Substitutions in a minibinder against a YCII-related domain-containing protein

The site on this YCII-related domain-containing protein from Actinomycetes posed a mixed chemical problem. One helix presented small nonpolar patches among charged side chains, mostly glutamates, while a neighbouring glycine-rich loop and strand offered exposed backbone. A binder had to cover the nonpolar surface while accommodating the polar groups around it.

Target sequence: MTTQQFLVIHMTDSTAPAQLPQDEDRRMLESWAQEGAEAGTLGSGASVAGRDRAKSVVVRDGRTIVTDGPFPEFKEWFAGYDLVEAESIDDAAAYMAKHPTAVHGRVLILPTVPLPWEQD

Starting minibinder, 92 residues: SSELVQFLIDLQNNNEESAKAFAQKNGLGGLFSSLGAESEESKIILAKVAIRIVSKKLSKDEFKELLDSIKKIENIDKSIYDFAKSNYDKLF

Computed backbone of the complex, before any changes:
Amino acid sequence: MTTQQFLVIHMTDSTAPAQLPQDEDRRMLESWAQEGAEAGTLGSGASVAGRDRAKSVVVRDGRTIVTDGPFPEFKEWFAGYDLVEAESIDDAAAYMAKHPTAVHGRVLILPTVPLPWEQD
Amino acid sequence: SSELVQFLIDLQNNNEESAKAFAQKNGLGGLFSSLGAESEESKIILAKVAIRIVSKKLSKDEFKELLDSIKKIENIDKSIYDFAKSNYDKLF
């Protein structure tokens, strides 16, 4: 069986964080995590701090420019990530549709790929 | 590895500080914080994900040793061993 790895990014939808009752949100999360654990779909992941704690780093004309959050120009923001193993991006999407973030925010799914020089 | 076996024991024995430290070190910090380690269901979920993450780095011989070590944990939930064995069989 060939699985592929996907980066899953949990995003807020510039609204209040908890749109489900806390007990329903937790039950959805437990069910989702149970399914992923059983199937071997769910790998590493983390929640991240709020945008007030973020920094942006760019280099322009040899100068490093560091700016602090909250970056209000972004309507959506990062809440965490998971690494997911599935046979296809459609399978990964079906799995993530069960996560509470899909209900009250947004989940972005991208396949991980090798760097160009890592493939022969 | 021995750290994973200790994590499984720590979960079973409610050694939350030690279990949390392992979780944070090994890519389970988010799941540990959101699920907690209080219910038997959450402990089983954490155990299975930990096994999946760690076992990907193991050789066949190391994974066999892990299976033997899990089997020796007194009163461990059978589903944890069965999950580890299933992953071993799929790889080797």

All structures and changes in binding described here were computed, and none was measured. Each step was made from, and compared with, the best design up to that point, called the current lead. Residues belong to the binder unless identified as the target's.

In step 1, model output for p.Val49His indicated improved binding over the starting design. Val49, in helix 4, had rested against target Ala37. Histidine kept that contact, reached target Leu42 and formed a hydrogen bond to the backbone of target Ala33. A ring able both to pack and to hydrogen-bond apparently suited this spot, although Ile53 lost contact with target Gly43 and Lys56 lost its salt bridge to target Glu85. The variant became the current lead.

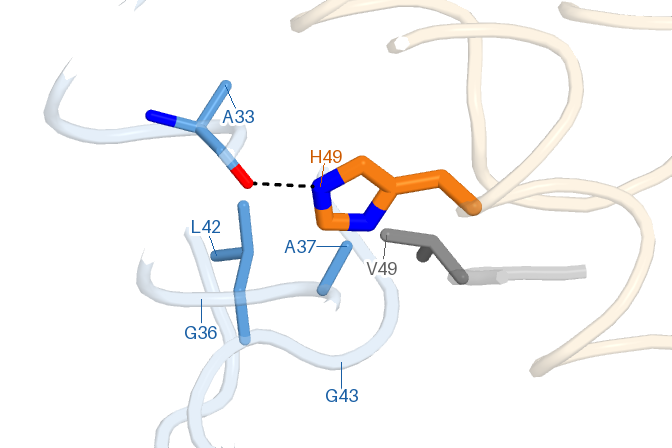
Close-up of p.Val49His, with the old side chain in gray, the new one in orange and target Ala33, Gly36, Ala37, Leu42 and Gly43 in blue. Only one of the repeated predictions is pictured each time, with dashes for its possible hydrogen bonds; only those that persist from model to model count as bonds in the text.

In step 2, the p.Glu41Leu substitution enhanced predicted affinity. Glu41, in helix 4, had placed a negative charge near target Glu30, whereas leucine packed against that residue, probably relieving repulsion. His49 also settled against target Gly43 and moved its hydrogen bond to that residue's backbone, and Lys48 gained packing against target Glu38. The substitution was carried forward.

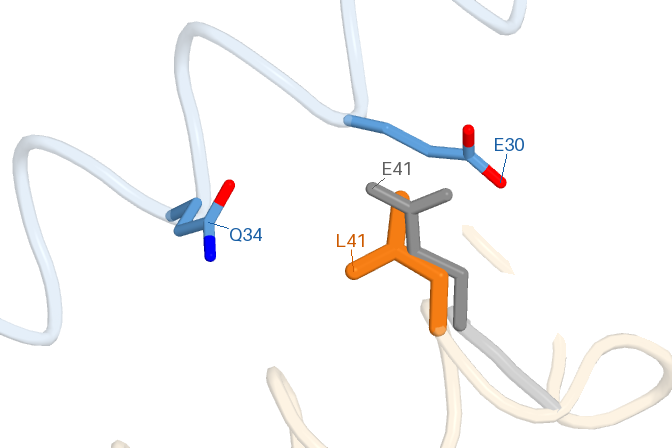
Close-up of p.Glu41Leu with target Glu30 and Gln34.

As for p.Arg52Asp in step 3, the binder was predicted to bind far worse. Arg52, in helix 4, had lain against target Gly40 and hydrogen-bonded to the backbone of target Ala37 and Glu38. The variant could not be placed reliably on the target and was discarded. Aspartate is much shorter, and its charge was probably unwelcome near backbone carbonyls and a glutamate.

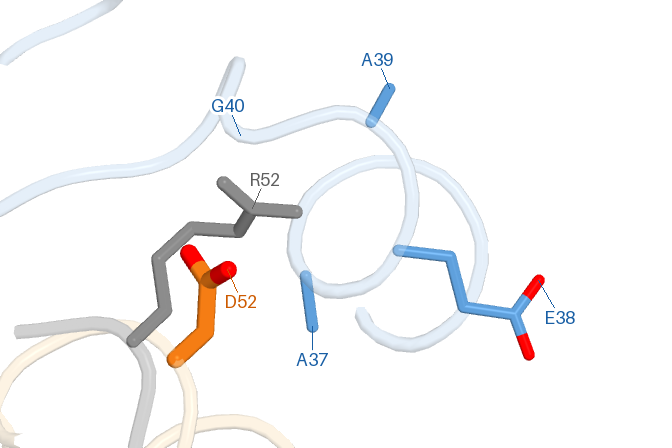
Close-up of p.Arg52Asp with target Ala37, Glu38, Ala39 and Gly40.

With p.Leu35Phe present in step 4, the binder's hold was expected to loosen greatly. Leu35, in helix 3, had fitted against target Leu29 and Glu30 while its backbone hydrogen-bonded to target Arg26. No dependable complex emerged with phenylalanine, possibly because the rigid ring did not fit the same space. Leucine was retained.

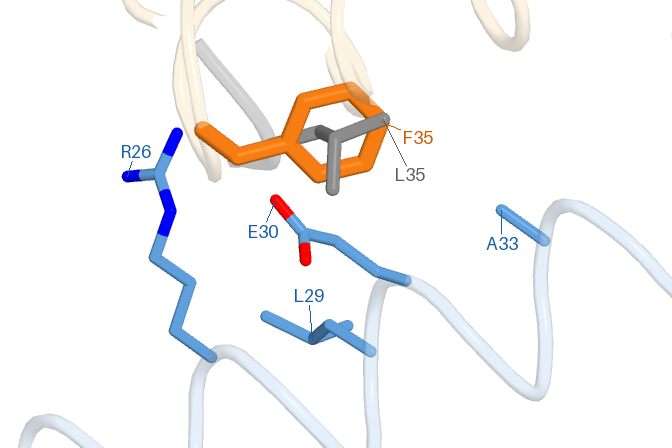
Close-up of p.Leu35Phe with target Arg26, Leu29, Glu30 and Ala33.

In step 5, model output for p.Ile45His indicated severely impaired binding. Ile45, in helix 4, had covered target Glu30, Ala33 and Gln34, but the placement of the histidine variant was uncertain. A flat, polar ring may have been a poor replacement for branched hydrocarbon over the alanine methyl group. The current lead was unchanged.

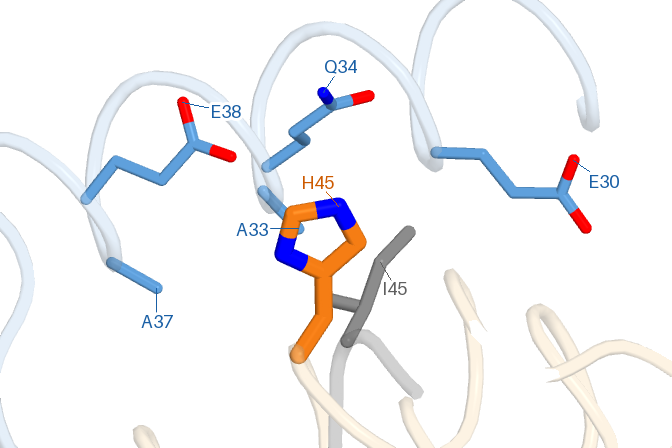
Close-up of p.Ile45His with target Glu30, Ala33, Gln34, Ala37 and Glu38.

In step 6, the p.Phe83Ser substitution sharply reduced predicted affinity. Phe83, in helix 6, had leaned on target Glu38, whose side chain offers methylene groups as well as charge. Serine was presumably too small and polar to provide similar cover, although no trustworthy bound structure was available to show this. It was not kept.

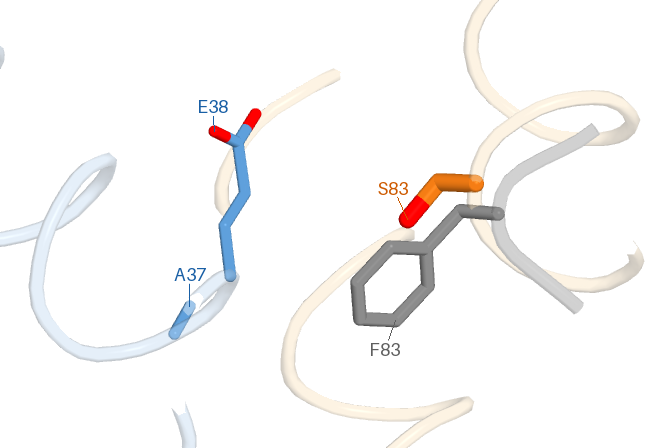
Close-up of p.Phe83Ser with target Ala37 and Glu38.

As for p.Ile45Glu + p.Arg52Leu in step 7, modelled binding ended up far worse, and the pair was dropped. No reliable binding arrangement was found. Glutamate would have brought a like charge to where Ile45 met target Glu30, while leucine lacked the length and hydrogen-bond donors that Arg52 had extended toward target Ala37, Glu38 and Gly40. Either change could have been responsible.

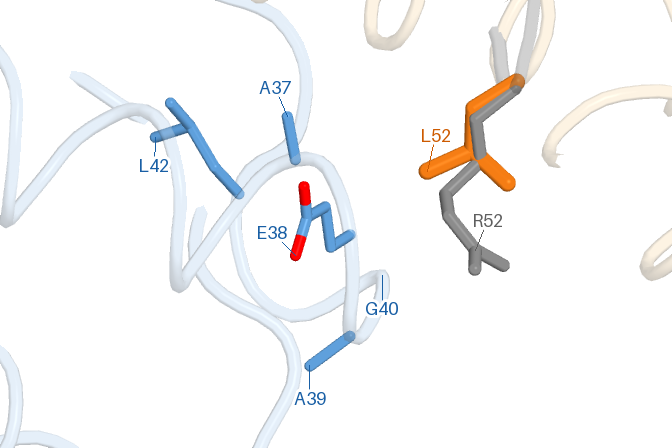
Close-up of p.Arg52Leu, with the variant laid onto the earlier design's pose, beside target Ala37, Glu38, Ala39, Gly40 and Leu42.

With p.Leu31Phe + p.Ile45Arg present in step 8, the hold on the target was predicted to loosen greatly. Leu31, in helix 3, and Ile45 had both touched target Ala33. Larger side chains, one of them charged, might have crowded this nonpolar patch, but the variant's contacts could not be established or the two effects separated. Neither substitution was retained.

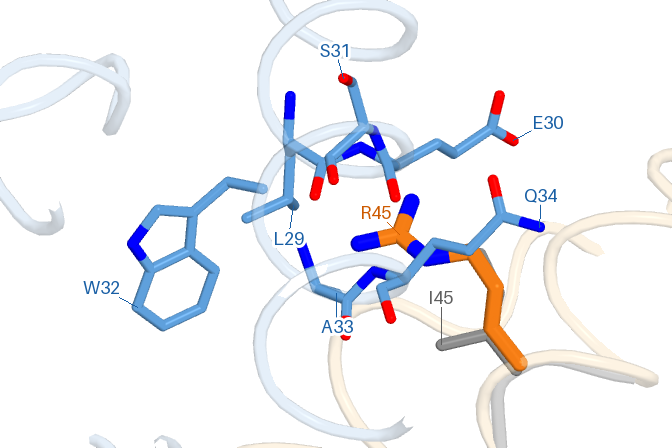
Close-up of p.Ile45Arg, with the variant laid onto the earlier design's pose, beside target Leu29 through Gln34.

In step 9, model output for p.His49Val + p.Arg52Ala indicated impaired binding. Val49 packed against target Ala33, Ala37 and Leu42 but could not reproduce the histidine's hydrogen bond to target Gly43. Ala52 touched only target Ala37, giving up the arginine's hydrogen bonds and its contact with target Gly40, and Lys48 no longer packed against target Glu38. Leu31 gained contact with target Leu29, and Lys56 and Lys90 bonded to the backbone of target Gly40 and Glu38, respectively. These gains evidently did not compensate, and the current lead stood.

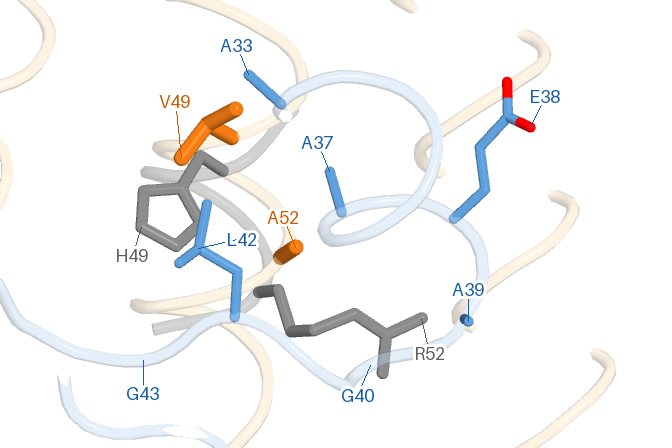
Close-up of p.His49Val + p.Arg52Ala with target Ala33, Ala37, Glu38, Gly40, Leu42 and Gly43.

In step 10, the p.Arg52Val substitution reduced computed affinity. Valine sat against target Ala37 without reaching target Gly40 or bonding to the nearby backbone, and Lys48 again lost its packing against target Glu38. This suggested that a short side chain could not span the gap from position 52 to the target loop. Valine was not adopted.

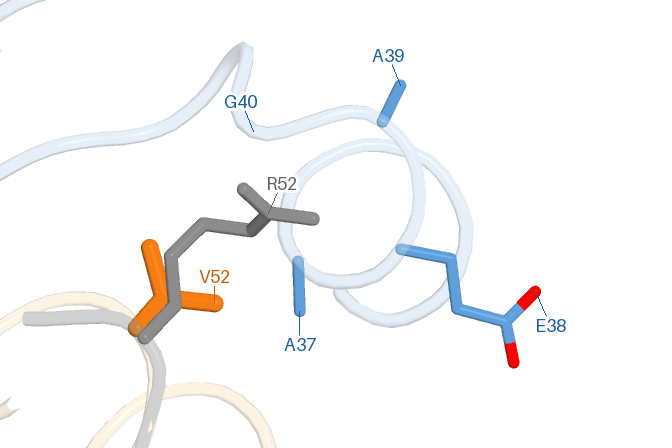
Close-up of p.Arg52Val with target Ala37, Glu38, Ala39 and Gly40.

As for p.Gly29Ala + p.Leu35Asn in step 11, the binder was predicted to bind far worse. Gly29, in helix 3, had only grazed target Gly45, while Leu35 had supplied nonpolar contact with target Leu29 and Glu30. The variant gave no credible complex and was set aside. Polar asparagine may have matched that surface poorly, although an effect of the added methyl group at position 29 could not be excluded.

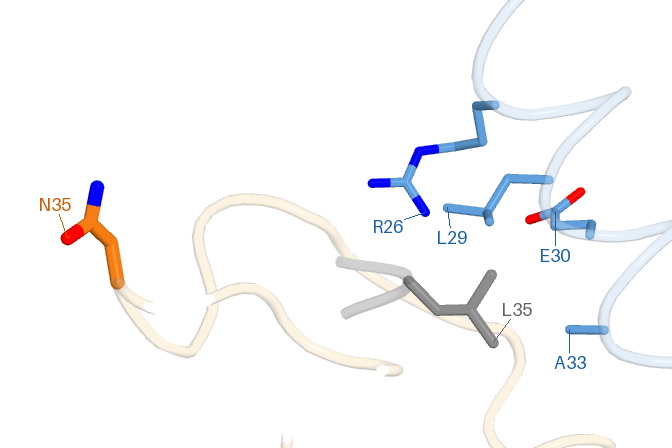
Close-up of p.Leu35Asn, with the variant laid onto the earlier design's pose, beside target Arg26, Leu29, Glu30 and Ala33.

With p.Gly27His + p.Leu58Met present in step 12, the binder's hold was expected to tighten. Both positions lay in loops. His27 preserved the glycine's main-chain hydrogen bond to the backbone of target Gly45, and position 58 had no persistent target contact before or after. Elsewhere, Leu31 gained contact with target Leu42, and the binder's own Glu38 packed against target Arg26 and formed a salt bridge with it. His49 lost its packing against target Gly43, and Arg52 its hydrogen bond to target Ala37. Contacts at the substituted positions did not explain the gain, and both substitutions entered the current lead.

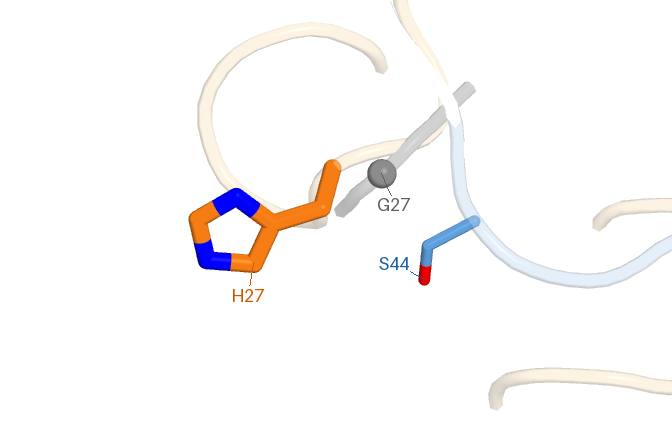
Close-up of p.Gly27His with target Ser44.

In step 13, model output for p.Leu41Lys + p.Arg52Met indicated improved binding. Lys41 packed against target Glu30 as leucine had, and its positive charge plausibly suited that neighbour, although no salt bridge appeared. Met52 kept contact with target Gly40 but gave up the arginine's hydrogen bonds, by then to the backbone of target Glu38 and Ala39. Reach may therefore have mattered more than hydrogen bonding at position 52. Both substitutions were carried forward, with their separate contributions unresolved.

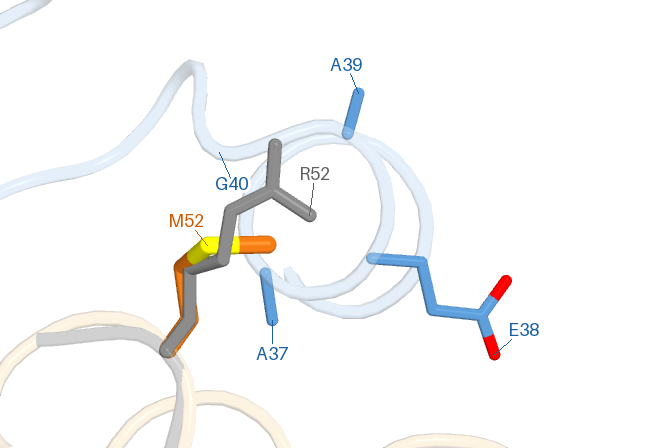
Close-up of p.Arg52Met with target Ala37, Glu38, Ala39 and Gly40.

In step 14, the p.Phe83Leu substitution was roughly neutral with respect to predicted affinity. Leucine took over the packing against target Glu38, suggesting that a bulky nonpolar group could serve without being aromatic. The hydrogen bond from Ser42 to target Glu30 and the contact between Met52 and target Gly40 disappeared without evident cost. The current lead kept Phe83.

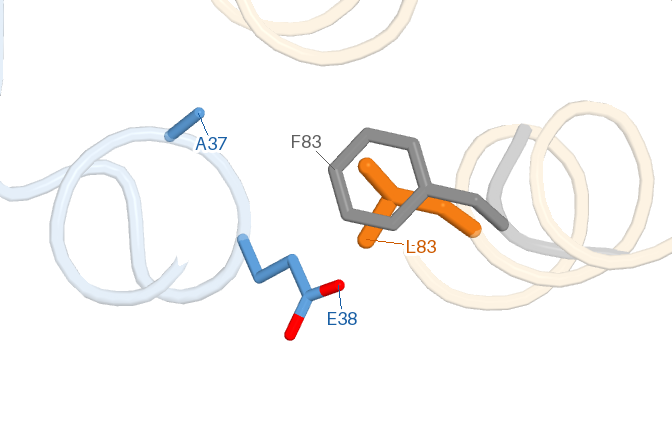
Close-up of p.Phe83Leu with target Ala37 and Glu38.

As for p.Leu35Met + p.Phe83Met in step 15, modelled binding ended up worse. Met35 still lay against target Leu29 and Glu30, but neither its backbone nor Ser42 remained hydrogen-bonded to target Arg26. Met83 made only glancing contact with target Glu38. The flexible methionines may have packed less firmly at either position, and the pair was not kept.

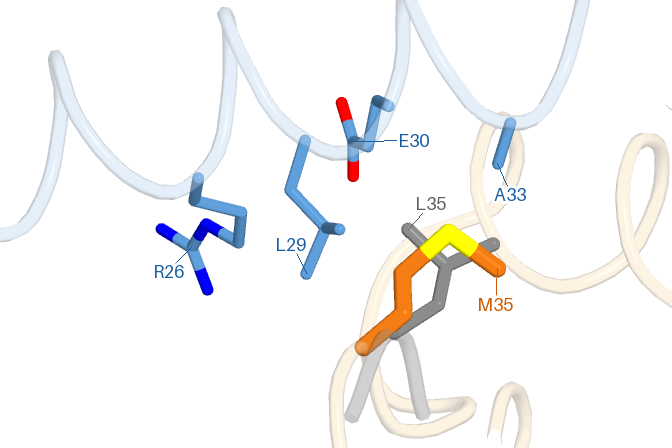
Close-up of p.Leu35Met with target Arg26, Leu29, Glu30 and Ala33.

With p.Gln6Arg + p.Lys48Tyr present in step 16, the hold on the target was predicted to loosen greatly. Position 6, in helix 1, made no lasting target contact in either form. In helix 4, Tyr48 preserved the lysine's packing against target Glu38 but not its salt bridge, and Ser33 lost a hydrogen bond to target Ser47. Loss of the charge pair was the likeliest explanation, although an indirect effect of Arg6 remained possible. Both substitutions were discarded.

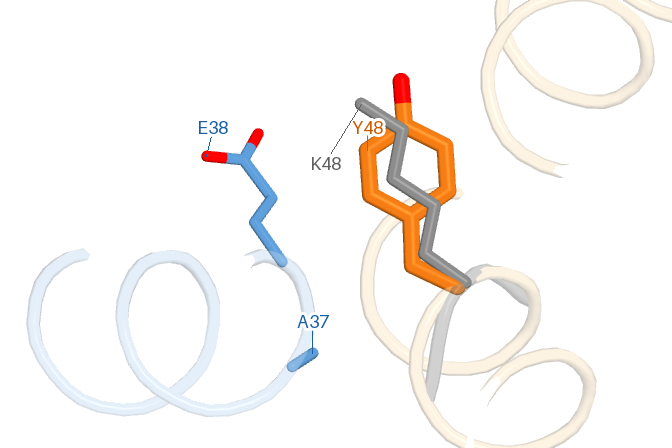
Close-up of p.Lys48Tyr with target Ala37 and Glu38.

In step 17, model output for p.Gly30Ile + p.His49Ser indicated severely impaired binding. Gly30, in helix 3, had formed a main-chain hydrogen bond with the backbone of target Gly45. Isoleucine exchanged it for packing against target His10, Gly45, Ala46, Ser47 and Gly80. Ser49 scarcely reached target Ala37 and lost the histidine's hydrogen bonds to the backbone of target Leu42 and Gly43. His27 and Ser34 gained contact with target Ser44 and Leu29, respectively, while Leu31 left target Ala33. The added packing apparently could not replace what was lost at one or both positions, and the variant was rejected.

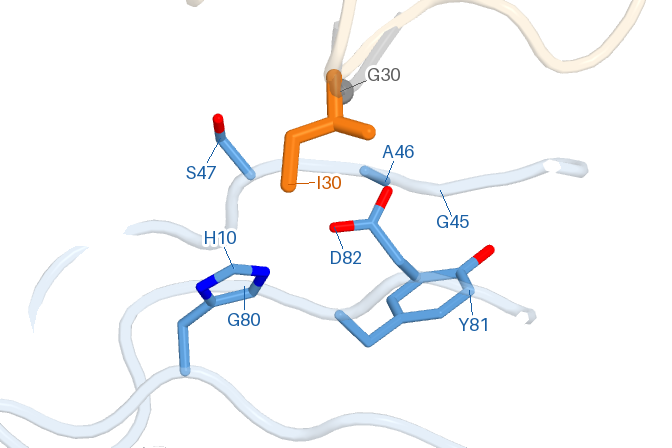
Close-up of p.Gly30Ile with target His10, Gly45, Ala46, Ser47, Gly80, Tyr81 and Asp82.

The best design overall was the one from step 13, which differed from the start by p.Gly27His + p.Glu41Lys + p.Val49His + p.Arg52Met + p.Leu58Met. It was predicted to bind far better than the starting design, and its interface was modelled with confidence.

Final sequence: SSELVQFLIDLQNNNEESAKAFAQKNHLGGLFSSLGAESEKSKIILAKHAIMIVSKKMSKDEFKELLDSIKKIENIDKSIYDFAKSNYDKLF

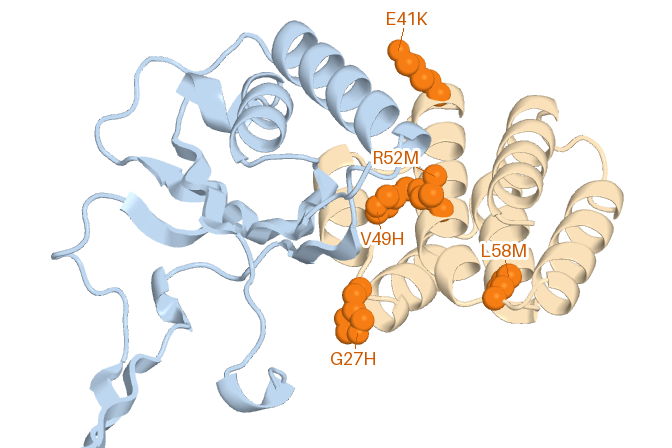
The whole final complex, with the target in pale blue, the binder in pale orange and the side chains that differ from the start as orange spheres.

Along the target helix, the predictions favored branched aliphatic side chains, with Leu31 and Ile45 over target Ala33 and Leu35 against target Leu29 and Glu30. Beside the target's glutamates, they favored leucine or lysine at position 41, a salt-bridging lysine at 48, and phenylalanine or leucine at 83. Toward the target loop and strand, they favored a histidine at 49 that both packed and bonded to backbone, a long side chain such as methionine or arginine at 52, and main-chain hydrogen bonds from residue 27 and Gly30 to target Gly45.

The predictions argued against acidic residues at positions 41 and 52, a short side chain at 52, phenylalanine at 35, histidine at 45 and serine at 83. Less certainly, because the evidence came from paired substitutions, they also disfavored a charge at 45, asparagine or methionine at 35, removal of the positive charge at 48, serine at 49 and added bulk at positions 29 to 31.